A phenylalanine on a helix, beside a largely hydrophobic β-strand, marked the site chosen on the target, a bacterial GTPase Der C-terminal KH-domain-like domain-containing protein. The binder was a 91-residue miniprotein. Every structure was modelled, and any gain, loss or preservation of binding was assessed by computation, not by experiment.

Target sequence: MVKTLQSIEAANVVILVLDAQQDFSEQDAHLAGFVLERGKALVVAVNKWDGMSEDAREQAKRSLTRKLGFLSYARFHYISALHGRGLTALFASVDKAYRAANIKLTTPRLTRTLIAAVEQQVPPRKGLVRPKMRYAHQGGMNPPIVVVHGNALGAVPESYRRYLESKFREAFELQGTPLRIEFRTGRNPYAES

Starting binder sequence: NFTRFLIQKNIAGVDYTFTFDKDEDTGEVKVEVEVRLEGGDDEELEEELRAKAQAEAEAMVAEAKRRGLSFNQLVVNVMSRMQNSGDDDDN

Folding the sequences together gives this model.
């Protein structure tokens, strides 16, 4: 376990291979959780898929959703290494996840996307307070960190954070990498009174 | 700058974790194997199993190098062999 965790820590991209014909283990979920916690790019390959009945496939997908549903940022590929099915798409996803983790995004592009997302769905009020989002810039890579500046951003609910994440991920094709959004609240002039 | 392939396999209550690490600058591939017994109490058996699996994985890397296989071809071979090595024979 310690060497495995150290290896994940050093990785640029992790390919997690699962056997569709075996129960997904507690170890699979723990490793996947560690990959997410460390912010690593991830692609999941579910092997031996072509040898399964329709009922077995549905059961495996339900188990994946239950145990690994927290990996929404990672692409899942249902493959057969023995029969060569799905491998081109799998390796394309690995390359895409690597590029996504190392993406460089300019402040104008991020701010335009932020403004469009807010126009489509405004942040909800919390009591008398309405969060206001002014601009965004990149605060890091591997994983990408988007820093959103504005007012009263402490009132932003987690559901709205997930909404913004979805919009940034779609706009910049960030499949395969975690995406972290940090909120920075500007000086509040009314707090001085 | 590394691309890492990680495979997790449970065989008869033994969890194997294989990490194949490609150095993108040199193209060299290294493998590390870790072993954990479910129940977790026999470090001597874990080390024996790890050493055997390590040697087998290193042999696959060496074979791939001799044959001029790409990293992706090595990954496919590993998925085909090690995902099946503890199960019924793949027909």
């Amino acid at each position: 376990m310690v060497k495995t965790l150290q290896s994940i820590e050093a990785a640029n991209v992790v390919i997690l291979v699962l056997d569709a014909q075996q129960d997904f283990s507690e170890q699979d979920a723990h490793l996947a959780g560690f990959v997410l916690e460390r912010g690593k790019a991830l692609v999941v390959a579910v092997n031996k898929w072509d040898g399964m009945s329709e009922d077995a496939r549905e059961q495996a997908k339900r188990s994946l959703t239950r145990k690994l549903g927290f990996l929404s940022y990672a692409r899942f590929h249902y493959i057969s290494a023995l029969h060569g099915r799905g491998l081109t798409a799998l390796f394309a996803s690995v390359d895409k996840a690597y590029r996504a983790a190392n993406i460089k995004l300019t402040t104008p592009r991020l701010t335009r996307t932020l403004i469009a997302a807010v126009e489509q769905q405004v942040p909800p009020r919390k009591g008398l307070v309405r969060p206001k989002m002014r601009y965004a810039h990149q605060g890091g890579m591997n994983p990408p960190i988007v820093v959103v500046h504005g007012n009263a951003l402490g009132a932003v609910p987690e559901s709205y954070r997930r909404y913004l994440e979805s919009k940034f991920r779609e706009a910049f094709e960030l499949q395969g990498t975690p995406l972290r959004i940090e909120f920075r609240t500007g000086r509040n002039p009314y707090a001085e009174s | 700058n590394f691309t890492r392939f990680l495979i997790q396999k449970n065989i008869a209550g033994v969890d194997y974790t294989f990490t194949f690490d490609k150095d993108e600058d040199t193209g060299e591939v290294k493998v590390e194997v870790e072993v954990r017994l479910e129940g977790g109490d026999d470090e001597e058996l874990e080390e024996e199993l790890r050493a055997k699996a390590q040697a087998e994985a290193e042999a696959m890397v060496a074979e791939a190098k001799r044959r001029g296989l790409s990293f992706n071809q090595l990954v496919v071979n590993v998925m085909s062999r090690m995902q099946n090595s503890g199960d019924d024979d793949d027909n």

At the outset, the binder's first strand paired with the target strand carrying Val13 and Ile15, while its second helix lay against that phenylalanine, target Phe91.

The first mutant, p.Thr19Glu with p.Asn72Leu and p.Met79Ile, ranked about the same as the start and was not kept. Binder Glu19 hydrogen-bonded to target Ser7, where threonine had packed, and Leu72 preserved the contact with target Phe91. In a shifted pose, binder Ile79 retained target Val17 but lost methionine's contacts with Asn47, Ile79 and Ala81.

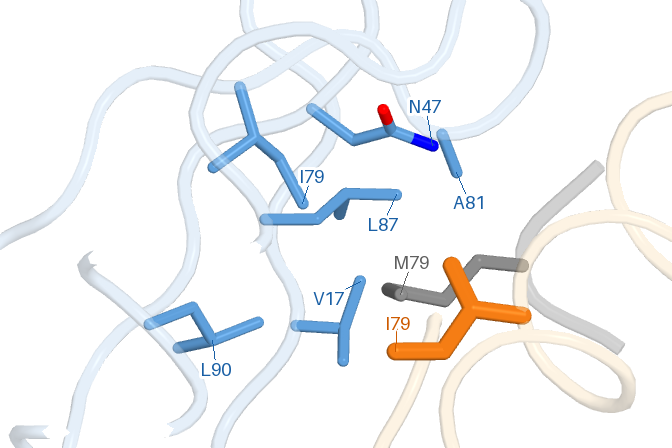
The p.Met79Ile replacement, with the old side chain in gray, the new one in orange, and target residues including Val17, Ile79 and Ala81 in blue. Dashes in these pictures mark polar contacts in a single prediction; a bond that most other predictions lack is treated as absent in the text.

Combining p.Phe5Trp, p.Asn72Ser and p.Gln83Glu also left the ranking essentially unchanged. The tryptophan reached beyond target Ile15 to Phe91 and Val94, the serine stayed on Phe91, and the glutamate hydrogen-bonded to target Asn47 while a backbone bond to Lys48 disappeared. The start remained the best design so far.

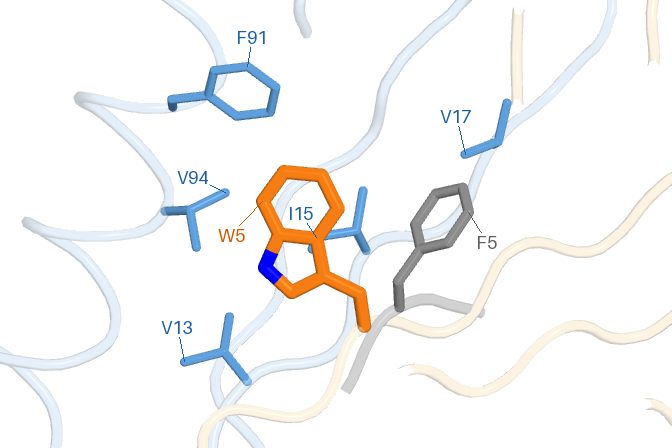
The p.Phe5Trp replacement beside target Ile15, Phe91 and Val94.

With p.Arg4Leu alone, the binder ranked far better and became the best design so far. Arginine, in the first strand, had lain against target Ala10 and Ala11, whereas leucine settled on Val13 and Ile15, a nonpolar surface that probably suited its branched hydrocarbon side chain. The strand pairing also slipped, so that binder Phe5 took over the backbone hydrogen bonds to those two residues. Binder Phe2 came to rest on target Asn12, Val13 and Tyr98.

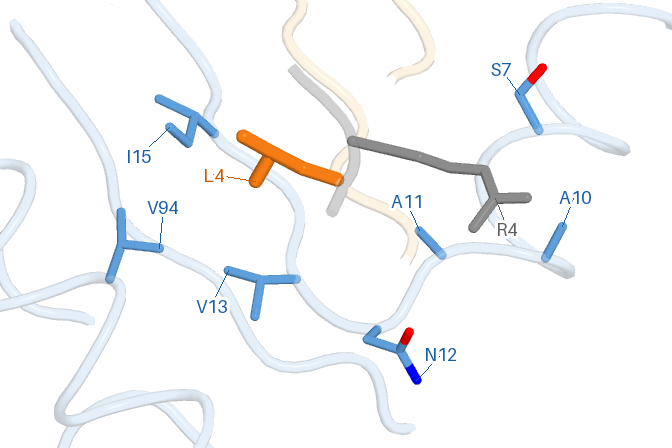
The p.Arg4Leu replacement with target Ala10, Ala11, Val13 and Ile15.

A mutant of this design bearing p.Leu4Ala, p.Leu6Ala and p.Gln8Ile ranked far worse. The three original first-strand side chains had covered target Val13, Ile15 and Val17, and the mutant could not be placed reliably on the target. Loss of hydrophobic cover was a plausible cause, although no single replacement could be blamed.

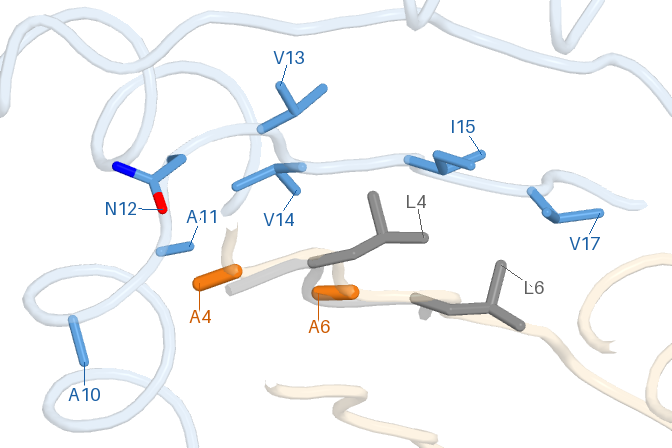
The p.Leu4Ala and p.Leu6Ala replacements, laid onto the earlier design's pose, near target Val13, Ile15 and Val17.

The single replacement p.Leu4Phe likewise ranked far worse. The ring lay on target Ala11 instead of Val13 and Ile15, and the binder moved, breaking the backbone bonds between its Thr3 and target Asn12. In this setting, a larger and flatter hydrophobic group apparently could not stand in for leucine.

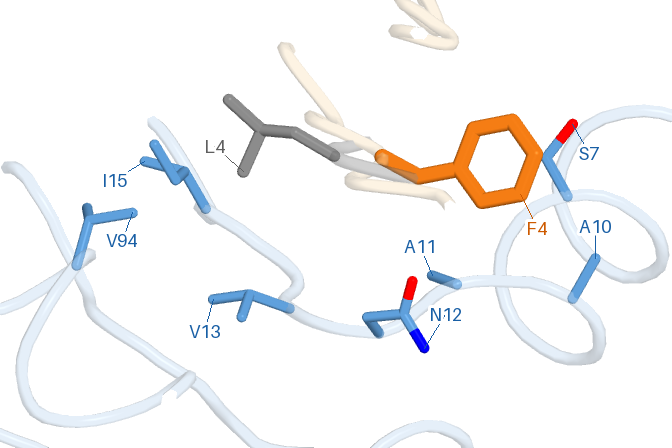
The p.Leu4Phe replacement with target Ala11, Val13 and Ile15.

Together, p.Asn1Ser, p.Phe2Asp and p.Ser80Thr gave a far worse ranking than the best design so far. Binder Phe2 had covered target Asn12, Val13 and Tyr98, but aspartate only grazed Asn12. The serine gave up a marginal contact, and the threonine kept a hydrogen bond to target Ala81 while adding Leu82. Exchanging an aromatic ring for a charge seemed the likeliest cause, but was not tested alone.

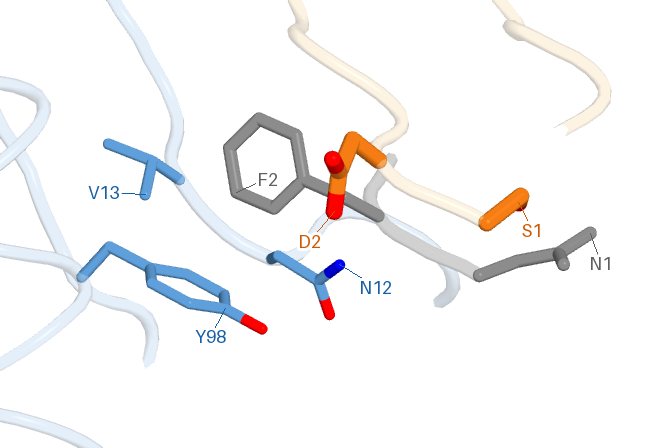
The p.Phe2Asp and p.Asn1Ser replacements near target Asn12, Val13 and Tyr98.

The p.Lys9Met mutant ranked worse. Binder Lys9, in the first strand, had formed a salt bridge with target Asp28 and paired with the backbone of Val17. Methionine merely leaned on Val17, and the shifted binder lost its Phe2 packing. The charge pair may have helped to hold this alignment.

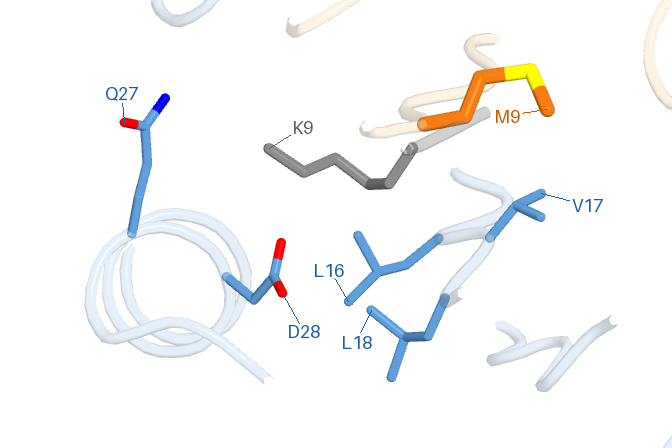
The p.Lys9Met replacement beside target Val17 and Asp28.

Introducing p.Ile7Pro made the design rank far worse. Binder Ile7 had paired with the backbone of target Ile15 and Val17 and touched Leu16 and Leu31; with proline, no dependable arrangement emerged. Proline lacks an amide hydrogen and restricts the backbone, so it probably interrupted the shared sheet.

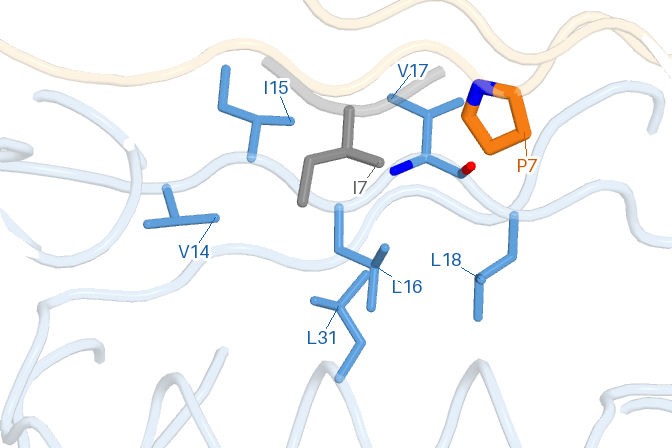
The p.Ile7Pro replacement, laid onto the earlier design's pose, with target Ile15, Leu16, Val17 and Leu31.

Next came p.Phe5Ala, which ranked better and was carried forward with Leu4. Phenylalanine had pressed against target Thr4, Ser7, Ile8 and Val14, whereas alanine only brushed Ile15. The strand slipped again, and binder Leu4 took over the backbone pairing and much of the ring's former surface. A smaller side chain may have fitted more easily between the target's helix and strand, though the contacts alone did not explain the gain.

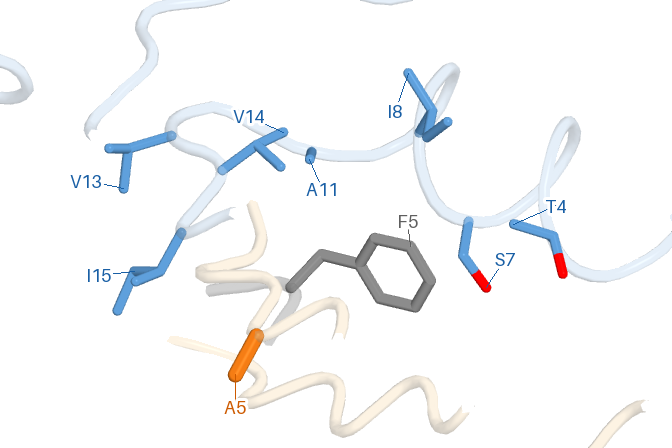
The p.Phe5Ala replacement among target Thr4, Ser7, Ile8, Val14 and Ile15.

On this background, p.Leu4Phe, p.Met79Gly and p.Ser80Ala ranked about level with the best design so far and were set aside. The binder shifted to put Phe4 on target Val13, Ile15, Val94 and Tyr98, while its helix lost the methionine's packing and the serine's hydrogen bond to target Ala81. Gains and losses may have cancelled, and the effect of phenylalanine at position 4 seemed to depend on context.

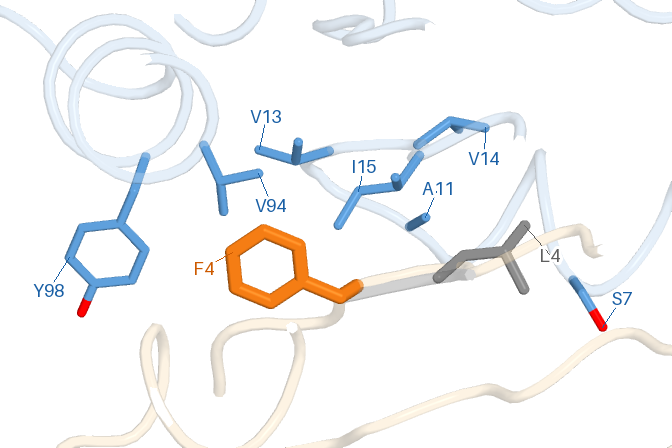
The p.Leu4Phe replacement with target Val13, Ile15, Val94 and Tyr98.

The combination of p.Leu4Lys, p.Lys9His and p.Gln83Asp ranked far worse. Binder Lys4 kept the backbone pairing but lost target Val14 and brought a charge near Ile8 and Ala11. Histidine forfeited the salt bridge that binder Lys9 had made in this pose with target Asp19. Either change could have outweighed the aspartate's new hydrogen bonds to target Asn47 and Leu82.

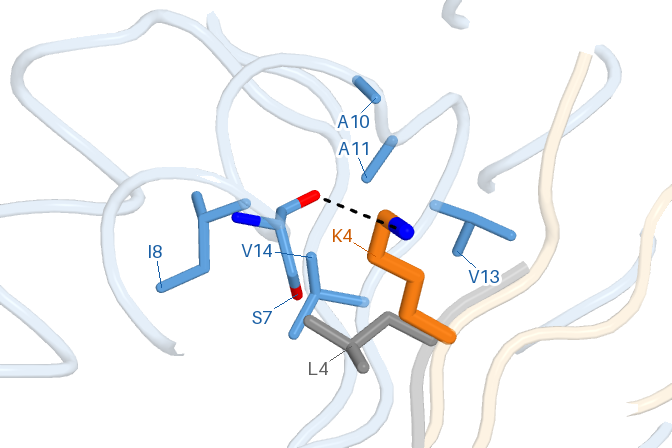
The p.Leu4Lys replacement near target Ser7, Ile8, Ala11 and Val14.

A mutant carrying p.Gln8Leu, p.Asp15Tyr and p.Ser80Glu ranked better, and all three replacements were kept. On the binder's second strand, Asp15 had made no lasting contact, but tyrosine hydrogen-bonded to target Ser25 and Asp28 and lay against Gln27 and Leu31. Binder Leu8 lost glutamine's bonds to target Val17 and Asp28, while Glu80 traded a hydrogen bond for packing on target Ala81 and Leu82. The pose also moved, returning binder Phe2 to target Tyr98. Tyrosine's ring and hydroxyl plausibly suited its partly polar patch, though its contribution was not isolated.

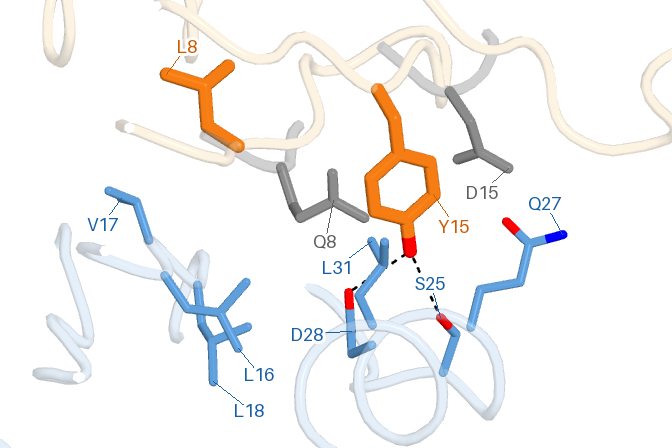
The p.Gln8Leu and p.Asp15Tyr replacements with target Val17, Ser25, Gln27, Asp28 and Leu31.

Adding p.Asn1Phe, p.Met79Ile and p.Asn84Asp made no real difference to the ranking, and none was retained. The binder's first residue stayed peripheral, its Ile79 kept target Val17 while exchanging target Ile79 for Ala81, and the aspartate lost asparagine's hydrogen bond to target Lys48 despite their opposite charges.

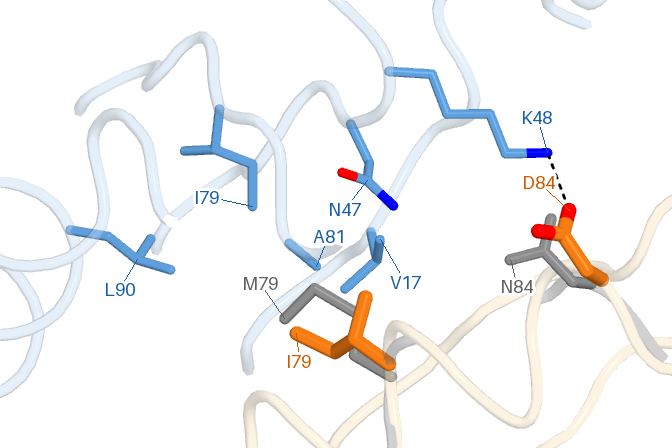
The p.Met79Ile and p.Asn84Asp replacements near target Val17, Lys48, Ile79 and Ala81.

With p.Thr3Ile, p.Ile11Thr and p.Arg36Lys, the mutant ranked on a par with the best design so far, which stayed in place. Binder position 3 bonded to target Asn12 and Val13 through its backbone, which isoleucine could do equally. Loop residue 11 remained at the fringe, and lysine touched target Met1 as arginine had.

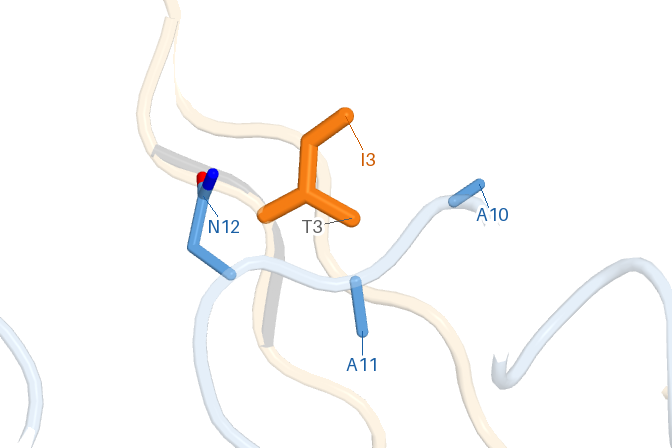
The p.Thr3Ile replacement beside target Ala10, Ala11 and Asn12.

The set p.Phe2Leu, p.Glu34Ala and p.Met79Leu ranked much the same and was not adopted. Binder Leu2 held on to target Tyr98 but not Asn12 or Val13, Ala34 still met target Lys3, and Leu79 kept target Val17 while losing Ile79. The remaining packing was apparently sufficient.

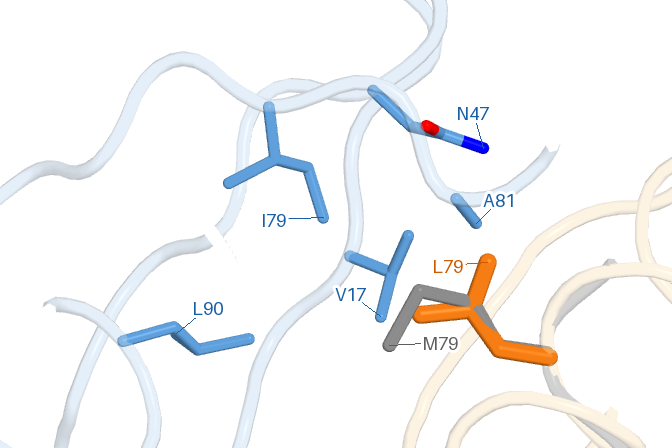
The p.Met79Leu replacement with target Val17, Ile79 and Ala81.

The best design overall thus carried p.Arg4Leu, p.Phe5Ala, p.Gln8Leu, p.Asp15Tyr and p.Ser80Glu. It ranked far better than the start, and its interface was predicted with confidence.

Final binder sequence: NFTLALILKNIAGVYYTFTFDKDEDTGEVKVEVEVRLEGGDDEELEEELRAKAQAEAEAMVAEAKRRGLSFNQLVVNVMERMQNSGDDDDN

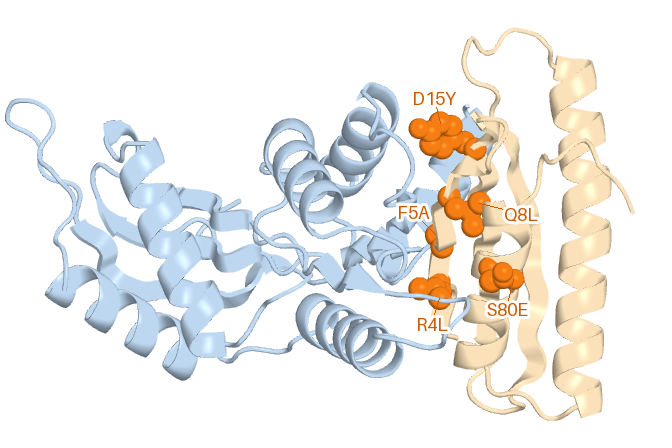
The whole final complex, with the target in pale blue, the binder in pale orange, and side chains that differ from the start as orange spheres.

The predictions favored a binder that extended the target's sheet, pairing the backbone of its positions 3, 5 and 7 with the stretch from target Asn12 to Val17. Along that strand they favored a hydrophobic residue at position 2 against target Tyr98, leucines at 4 and 6 over target Val13, Ile15 and Val17, alanine rather than phenylalanine at 5, and isoleucine at 7. Lysine was preferred to methionine at 9, although it made no steady contact in the final pose. The favored design also set binder Tyr15 against target Ser25, Gln27, Asp28 and Leu31, and covered target Phe91 with helix positions 72, 75 and 76; positions 72 and 79 accepted varied side chains in combined mutants. The predictions argued against proline in the pairing strand and, from combined mutants, against trimming both leucines or placing a charge at position 2. At position 4 they disfavored positive charge and tolerated an aromatic ring only in one setting.